The target is a bacterial polymerase nucleotidyl transferase domain-containing protein.

Target sequence: MEGLEKVVQELRVNSIEGEIWIDGSFVTEKMNPEDVDLVLRIAAQFYENATQTRREAVNWLASNLRNTHLCHSYYFMEWPEDHTNYWVGQYMYNYWMRQFGFSRSNEMKGIPVVVL

Starting minibinder sequence: DYWREIKKELMQMFQEILAFAKSKEELKKLLKEFLDIIDDVIKEVNKSDDKEAKEDFEEFKSLVESVLKHLQ

Predicted structure:
Amino acid sequence: MEGLEKVVQELRVNSIEGEIWIDGSFVTEKMNPEDVDLVLRIAAQFYENATQTRREAVNWLASNLRNTHLCHSYYFMEWPEDHTNYWVGQYMYNYWMRQFGFSRSNEMKGIPVVVL
Amino acid sequence: DYWREIKKELMQMFQEILAFAKSKEELKKLLKEFLDIIDDVIKEVNKSDDKEAKEDFEEFKSLVESVLKHLQ
Repeated sequence: MEGLEKVVQELRVNSIEGEIWIDGSFVTEKMNPEDVDLVLRIAAQFYENATQTRREAVNWLASNLRNTHLCHSYYFMEWPEDHTNYWVGQYMYNYWMRQFGFSRSNEMKGIPVVVL
Repeated sequence: DYWREIKKELMQMFQEILAFAKSKEELKKLLKEFLDIIDDVIKEVNKSDDKEAKEDFEEFKSLVESVLKHLQ
């Protein structure tokens, strides 16, 4: 949890807009400080039009934060409905929804979300 | 952790392909080449007998295949 809070704060300090989806056993009262998975959902336009500092913050998130923050962190982009990549974004959404929203036995589970 | 880091690297390559391909035709070409890389990783995962990693990489492959199929 402390590592996750530091990740969220770093993204907020850099004015990153989006959603952080969280996966792990902390929702079930089990503590596992070494294996927090998270994914940042961002608009592609936000990333493509972002300042260099904001792009660097997203790239930092995609770097290896396991040893410093106990996080395995990713991001994916989504595009508006009239963009040629719209369907790519929808496939990425479905992929992460399956990864975070279902157990290995295909039972639905909740996804904690932090809005930035 | 080893397979998670490999998956993270592949996901980053996928995002770069999506972001920087200059045309629909280049995107298709790069995704086909990327699928070959994923297949090589799956072969290595199969040798490890790690069922969870195998499921993870097969689901990731399916994602890439779905994107490529939709671009037809």

All structures and effects on binding described here come from computational prediction, not from experiments.

## Design 1: M11K+D56G+S66F

Against the starting binder, our first parent, M11K+D56G+S66F likely loses on binding. In the parent, M11 on helix 1 rests against the target's Y95 and W96. On helix 3, D56 forms a salt bridge with target R104, and S66 touches target Y91. The variant cannot be placed reliably, so its contacts are unknown. A charge among aromatic rings, a helix-weakening glycine or added bulk could each be responsible. The parent stays.

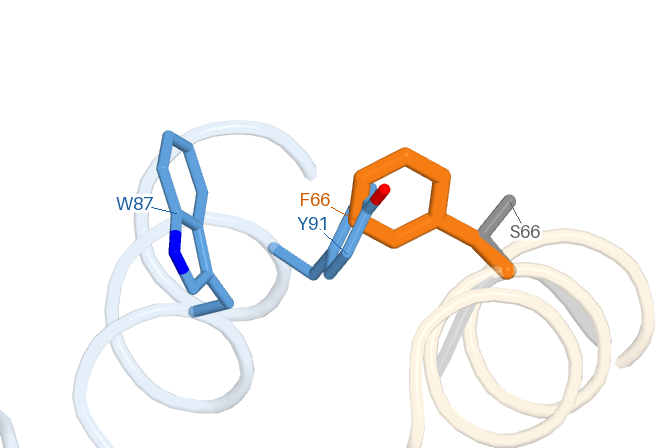
S66F near target W87 and Y91, with the variant overlaid on the parent's pose, the old side chain gray, the new one orange and target residues blue. Each close-up shows one of several predicted models, with close polar atoms joined by dashes; the description keeps to bonds found in a majority of the models.

## Design 2: M11F+Q15V

Variant M11F+Q15V has a predicted affinity similar to the parent's. F11 keeps methionine's contacts with target Y95 and W96 and also reaches Y74 and F76. One turn along the helix, V15 meets target Y75 and M77, whereas glutamine lay against F76. The wider aromatic contact brings no net gain in this pairing, and neither mutation is kept.

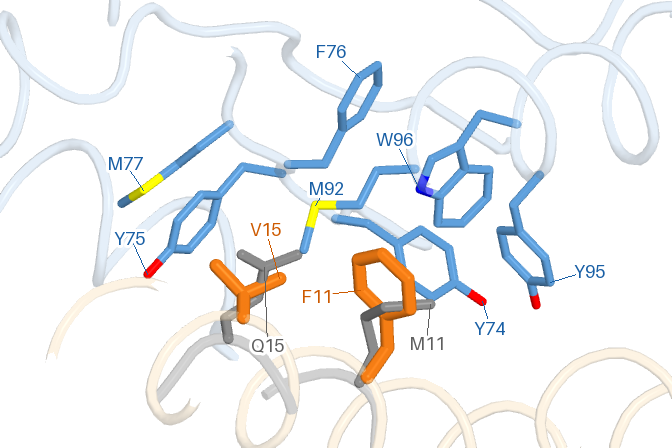
M11F+Q15V with target Y74, Y75, F76, M77, Y95 and W96.

## Design 3: Q15R+A19L+V67I

Introducing Q15R+A19L+V67I is predicted to improve binding. R15 lies along target Y75 and M77 and hydrogen-bonds to both the side chain and backbone of Y75. Arginine suits such a site because it combines a long aliphatic stem with a polar tip. L19 extends beyond alanine's contact with target M77 to reach Y47 and E48, while I67 keeps valine's partners, target V88 and Y91. The credit cannot be divided, and all three mutations enter the new parent.

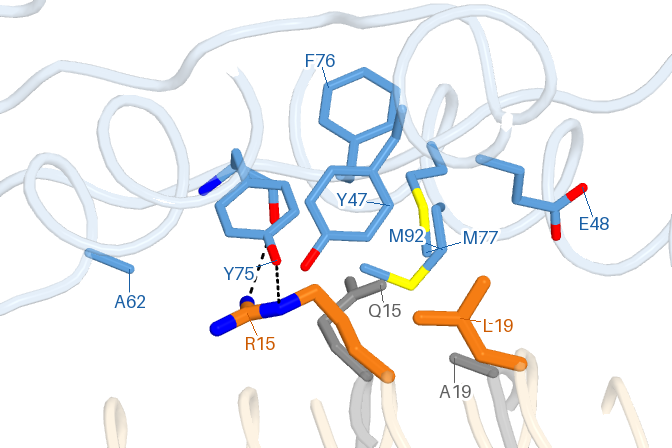
Q15R and A19L with target Y47, E48, Y75, F76 and M77.

## Design 4: H70E

If the binder acquires H70E, the complex is expected to be less stable. H70, near the end of helix 3, sits against target W87 and Y91 and hydrogen-bonds to W87. Glutamate touches and hydrogen-bonds to Y91 but lets go of W87. Losing the tryptophan plausibly costs more than the new bond returns, and H70 stays.

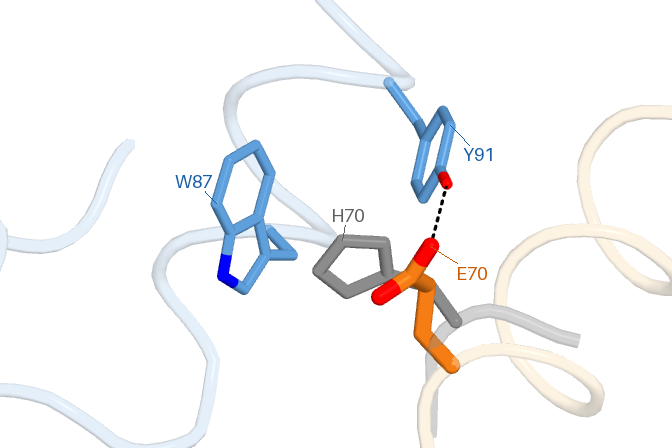
H70E beside target W87 and Y91.

## Design 5: M11W

Against the parent, M11W likely wins on binding. Tryptophan retains target Y95 and W96 and adds Y74 and M92, and the binder's L18 also comes to touch M92. The broad indole ring probably fills this aromatic and hydrophobic patch more completely than methionine does. Since this is the only mutation, the gain can be assigned to it. W11 is carried forward.

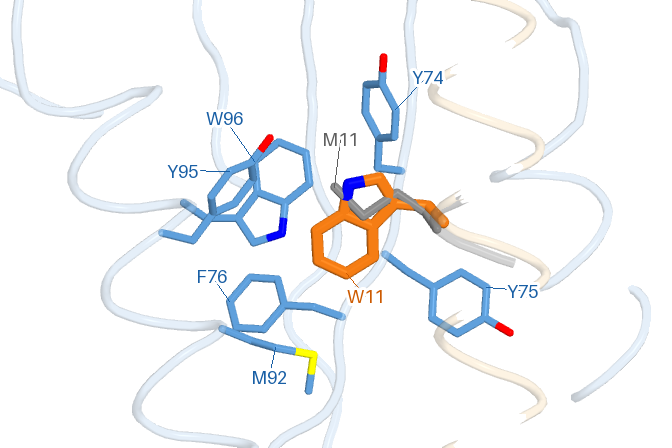
M11W among target Y74, M92, Y95 and W96.

## Design 6: D56I+H70Y

Variant D56I+H70Y has a far lower predicted affinity than the parent. By now D56 only grazes target Y95 and Q99, while H70 lies against target W87 and Y91. Tyrosine might seem a natural partner for those rings, but the prediction settles on no trustworthy binding arrangement. We cannot tell which mutation is responsible, and both are discarded.

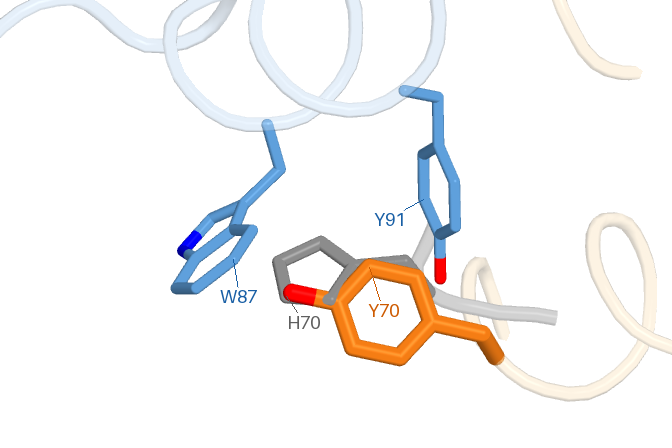
H70Y with target W87 and Y91.

## Design 7: S66L

Introducing S66L is predicted to impair binding. The small serine fits against target Y91, whereas leucine hardly reaches it, although the binder's H70 gains a hydrogen bond to that tyrosine. A larger hydrophobic side chain does not automatically make more contact. Together with design 1, this suggests that position 66 has little use for bulk. S66 stays.

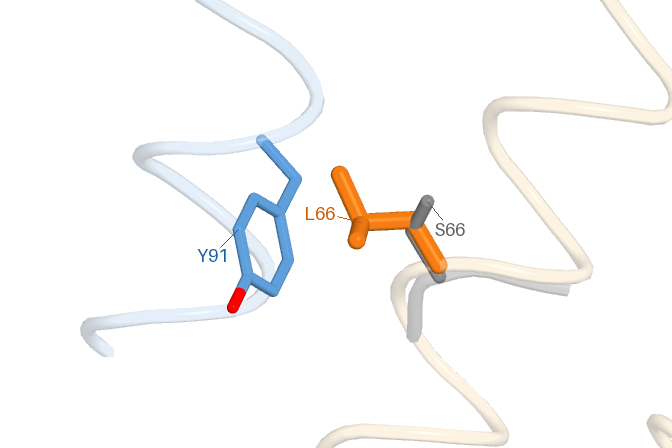
S66L beside target Y91.

## Design 8: E52K

With E52K, the complex is expected to be less stable. E52 on helix 3 rests against R104 in a target loop and forms a salt bridge with it. Lysine removes the bridge and puts a positive charge beside the positive arginine. Replacing attraction with repulsion is the likely cause, and the parent is unchanged.

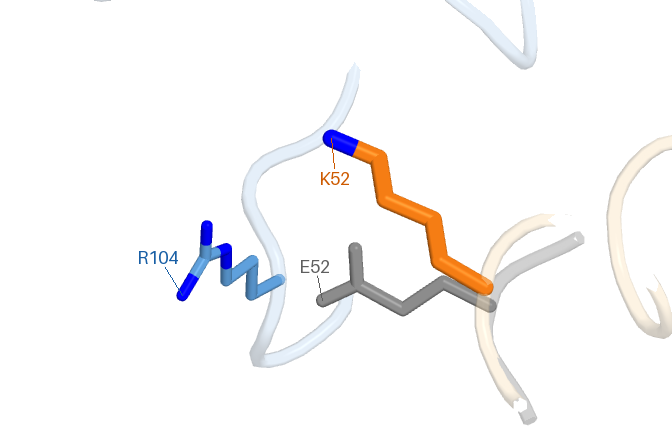
E52K beside target R104.

## Design 9: H70I

Against the parent, H70I likely ties on binding. Isoleucine touches both target W87 and Y91, as histidine does, so an aromatic ring appears unnecessary here. Other contacts shift, including the loss of the salt bridge from binder R4 to target D37, with no clear net effect. The parent keeps H70.

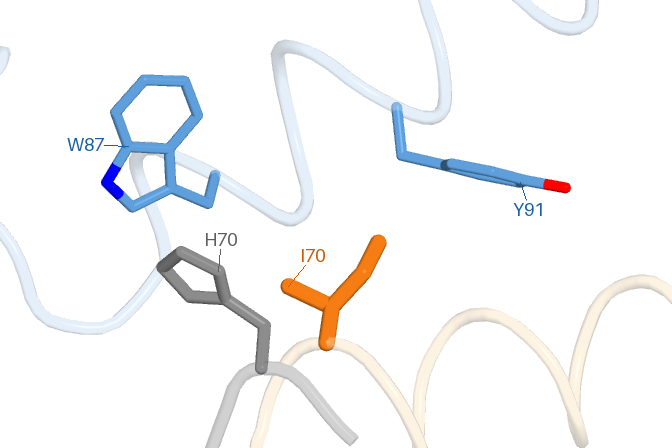
H70I with target W87 and Y91.

## Design 10: L63M

Variant L63M has a far higher predicted affinity than the parent. Both side chains reach from helix 3 to target Y91, M92 and Y95. Elsewhere, binder K7 gains a hydrogen bond to target Q99, and binder W11 loses touch with target Y74. These changes hardly explain so large a gain. One possibility is that flexible, unbranched methionine fits between the target's side chains better than leucine can. M63 joins the parent.

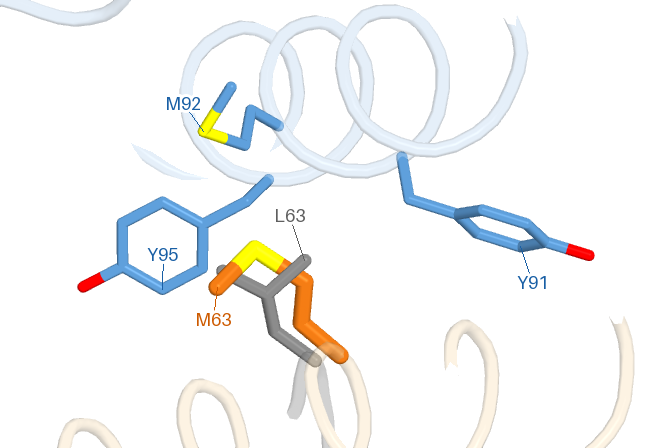
L63M against target Y91, M92 and Y95.

## Design 11: H70E

Introduced into this newer parent, H70E is again predicted to impair binding. Histidine's contacts with target W87 and Y91 give way to a glancing touch on Y91, and binder K8 loses its hydrogen bond to the backbone of target A62. As in design 4, the loss coincides with leaving W87 uncovered. The mutation is not kept.

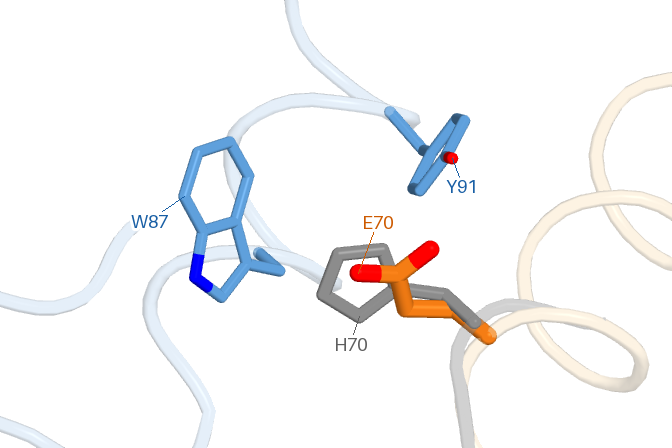
H70E near target W87 and Y91.

## Design 12: E5Y+K7W

If the binder acquires E5Y+K7W, the complex is expected to be far less stable. Near the start of helix 1, E5 touches and hydrogen-bonds to target N64, whereas Y5 finds no lasting partner. K7 runs along target Y74 and W96 and hydrogen-bonds to Y95 and Q99. W7 touches Y74 and Y95 but makes neither bond. Lost polar interactions probably matter, though the two positions cannot be separated. The parent stands.

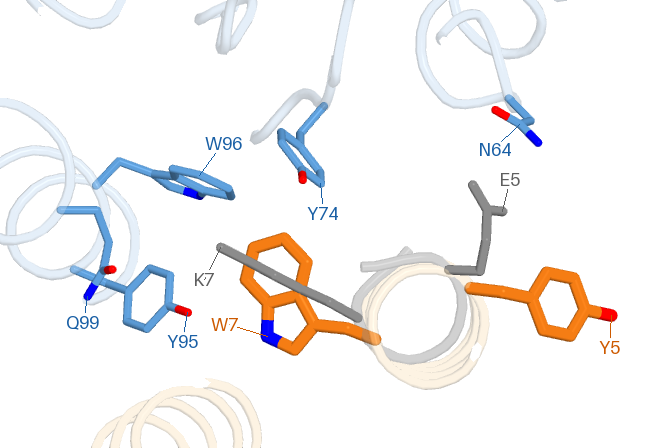
E5Y+K7W with target N64, Y74, Y95, W96 and Q99.

## Design 13: K51Q+E52I

Against the parent, K51Q+E52I likely ties on binding. Position 51 has no persistent target contact with either side chain. I52 gives up the salt bridge to target R104 but still leans against it. The bridge therefore looks dispensable here, which suggests that the trouble in design 8 was mainly repulsion. Neither mutation is kept.

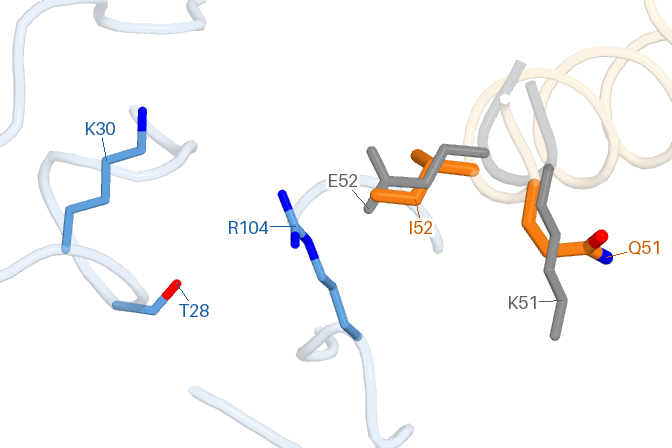
K51Q+E52I with target T28, K30 and R104.

## Design 14: I67L

Variant I67L has a far lower predicted affinity than the parent. Leucine touches target V88 and Y91 just as isoleucine does, and the only contact lost is a distant one between binder E5 and target N64. The contacts do not account for the drop. Valine and isoleucine both branch at the beta carbon, so this site may prefer that shape. I67 stays.

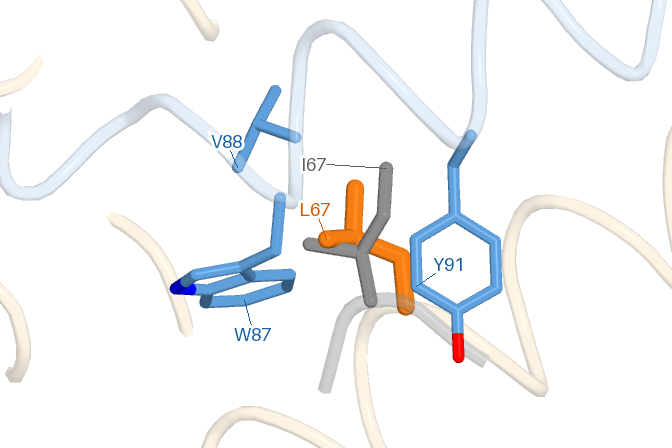
I67L beside target W87, V88 and Y91.

## Design 15: R15L+L19F+E52Q

Introducing R15L+L19F+E52Q is predicted to impair binding severely. L15 still touches target Y75 and M77 but cannot make arginine's hydrogen bonds. F19 keeps target Y47 and M77 while losing E48, and Q52 only brushes target R104. Since design 13 tolerates losing that salt bridge, suspicion falls more on positions 15 and 19, without singling out either. All three mutations are dropped.

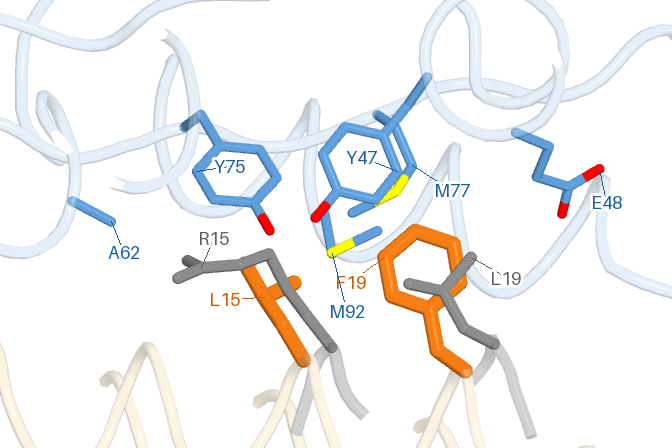
R15L and L19F with target Y47, E48, Y75 and M77.

## Design 16: L18A+H70E

With L18A+H70E, the complex is expected to be more stable. L18 touches target W79, V88 and M92. The smaller A18 keeps only W79 of these, but its backbone hydrogen-bonds to target N85, and binder F14 now reaches V88. This time E70 touches both target W87 and Y91 and hydrogen-bonds to Y91.

H70E alone was unfavorable in two earlier parents, so its effect may depend on its surroundings. Trimming position 18 could let the binder settle differently, but L18A is never tested alone. The pair is carried forward.

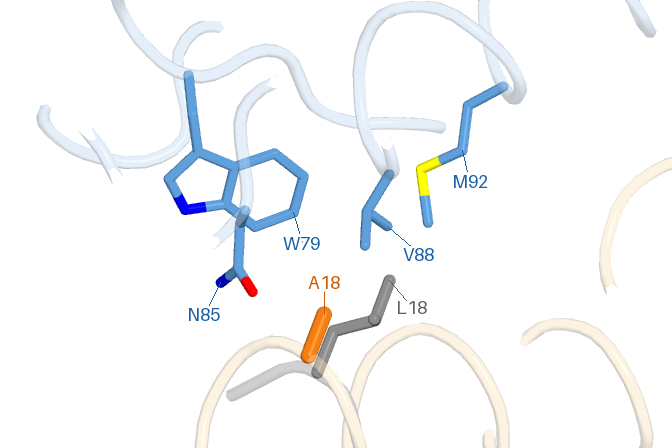
L18A with target W79, N85, V88 and M92.

## Design 17: L19N+E52I

Against the parent, L19N+E52I likely loses on binding by a wide margin. N19 holds only target M77, giving up Y47 and E48. I52 again replaces the salt bridge to target R104 with a simple contact. Because E52I was tolerated in design 13, the shorter, polar asparagine is the likelier cause, although the parent has changed since then. Neither mutation is kept.

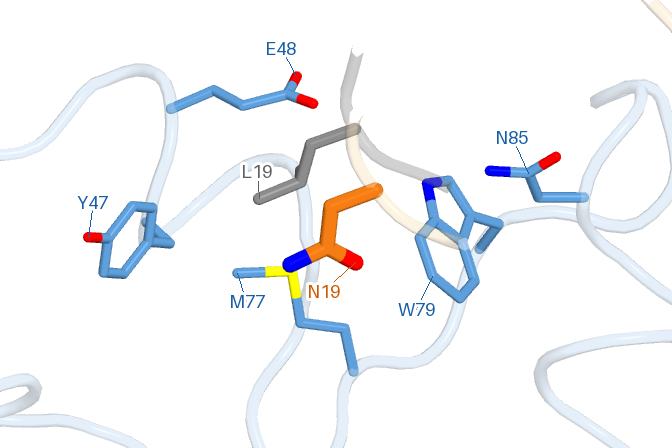
L19N with target Y47, E48 and M77.

## What the target wants

The best design overall is design 16, which carries M11W, Q15R, L18A, A19L, L63M, V67I and H70E. Its modelled interface is confident, and it is predicted to bind far better than the starting binder.

Final sequence: DYWREIKKELWQMFREIALFAKSKEELKKLLKEFLDIIDDVIKEVNKSDDKEAKEDFEEFKSMVESILKELQ

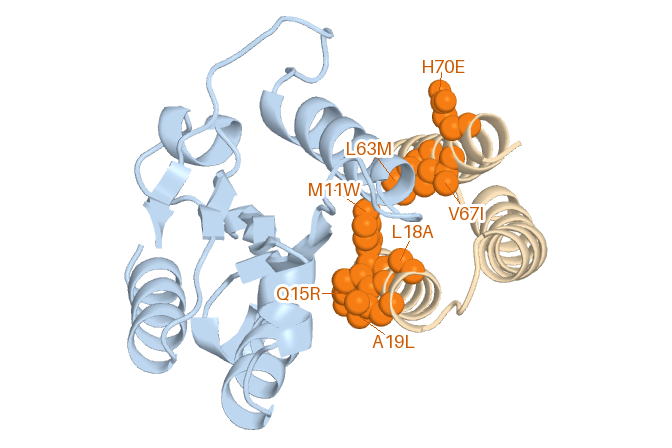
The final complex, with the target pale blue, the binder pale orange and side chains that differ from the start shown as orange spheres.

The predictions favor a closely fitted hydrophobic core, with binder helices 1 and 3 covering target V88, Y91, M92, Y95 and W96. The clearest preferences are for a broad tryptophan at binder position 11 and a flexible methionine at 63, with F14 alongside them. Position 67 favors isoleucine over leucine, and 66 does better with a small serine than with leucine.

Around that core, the favored binder has R15 hydrogen-bonding to target Y75 and L19 spanning target Y47, E48 and M77. It also keeps the hydrogen bonds from E5 to target N64 and from K7 to target Y95 and Q99. The evidence for these four comes from combined mutations. Position 70 fares best when it touches both target W87 and Y91, and glutamate there is favored only together with alanine at 18.

The predictions argue against a positive charge at binder position 52, which faces target R104. They also suggest avoiding a short polar residue at 19, or giving up the hydrogen bonds at 5, 7 and 15 for hydrophobic side chains.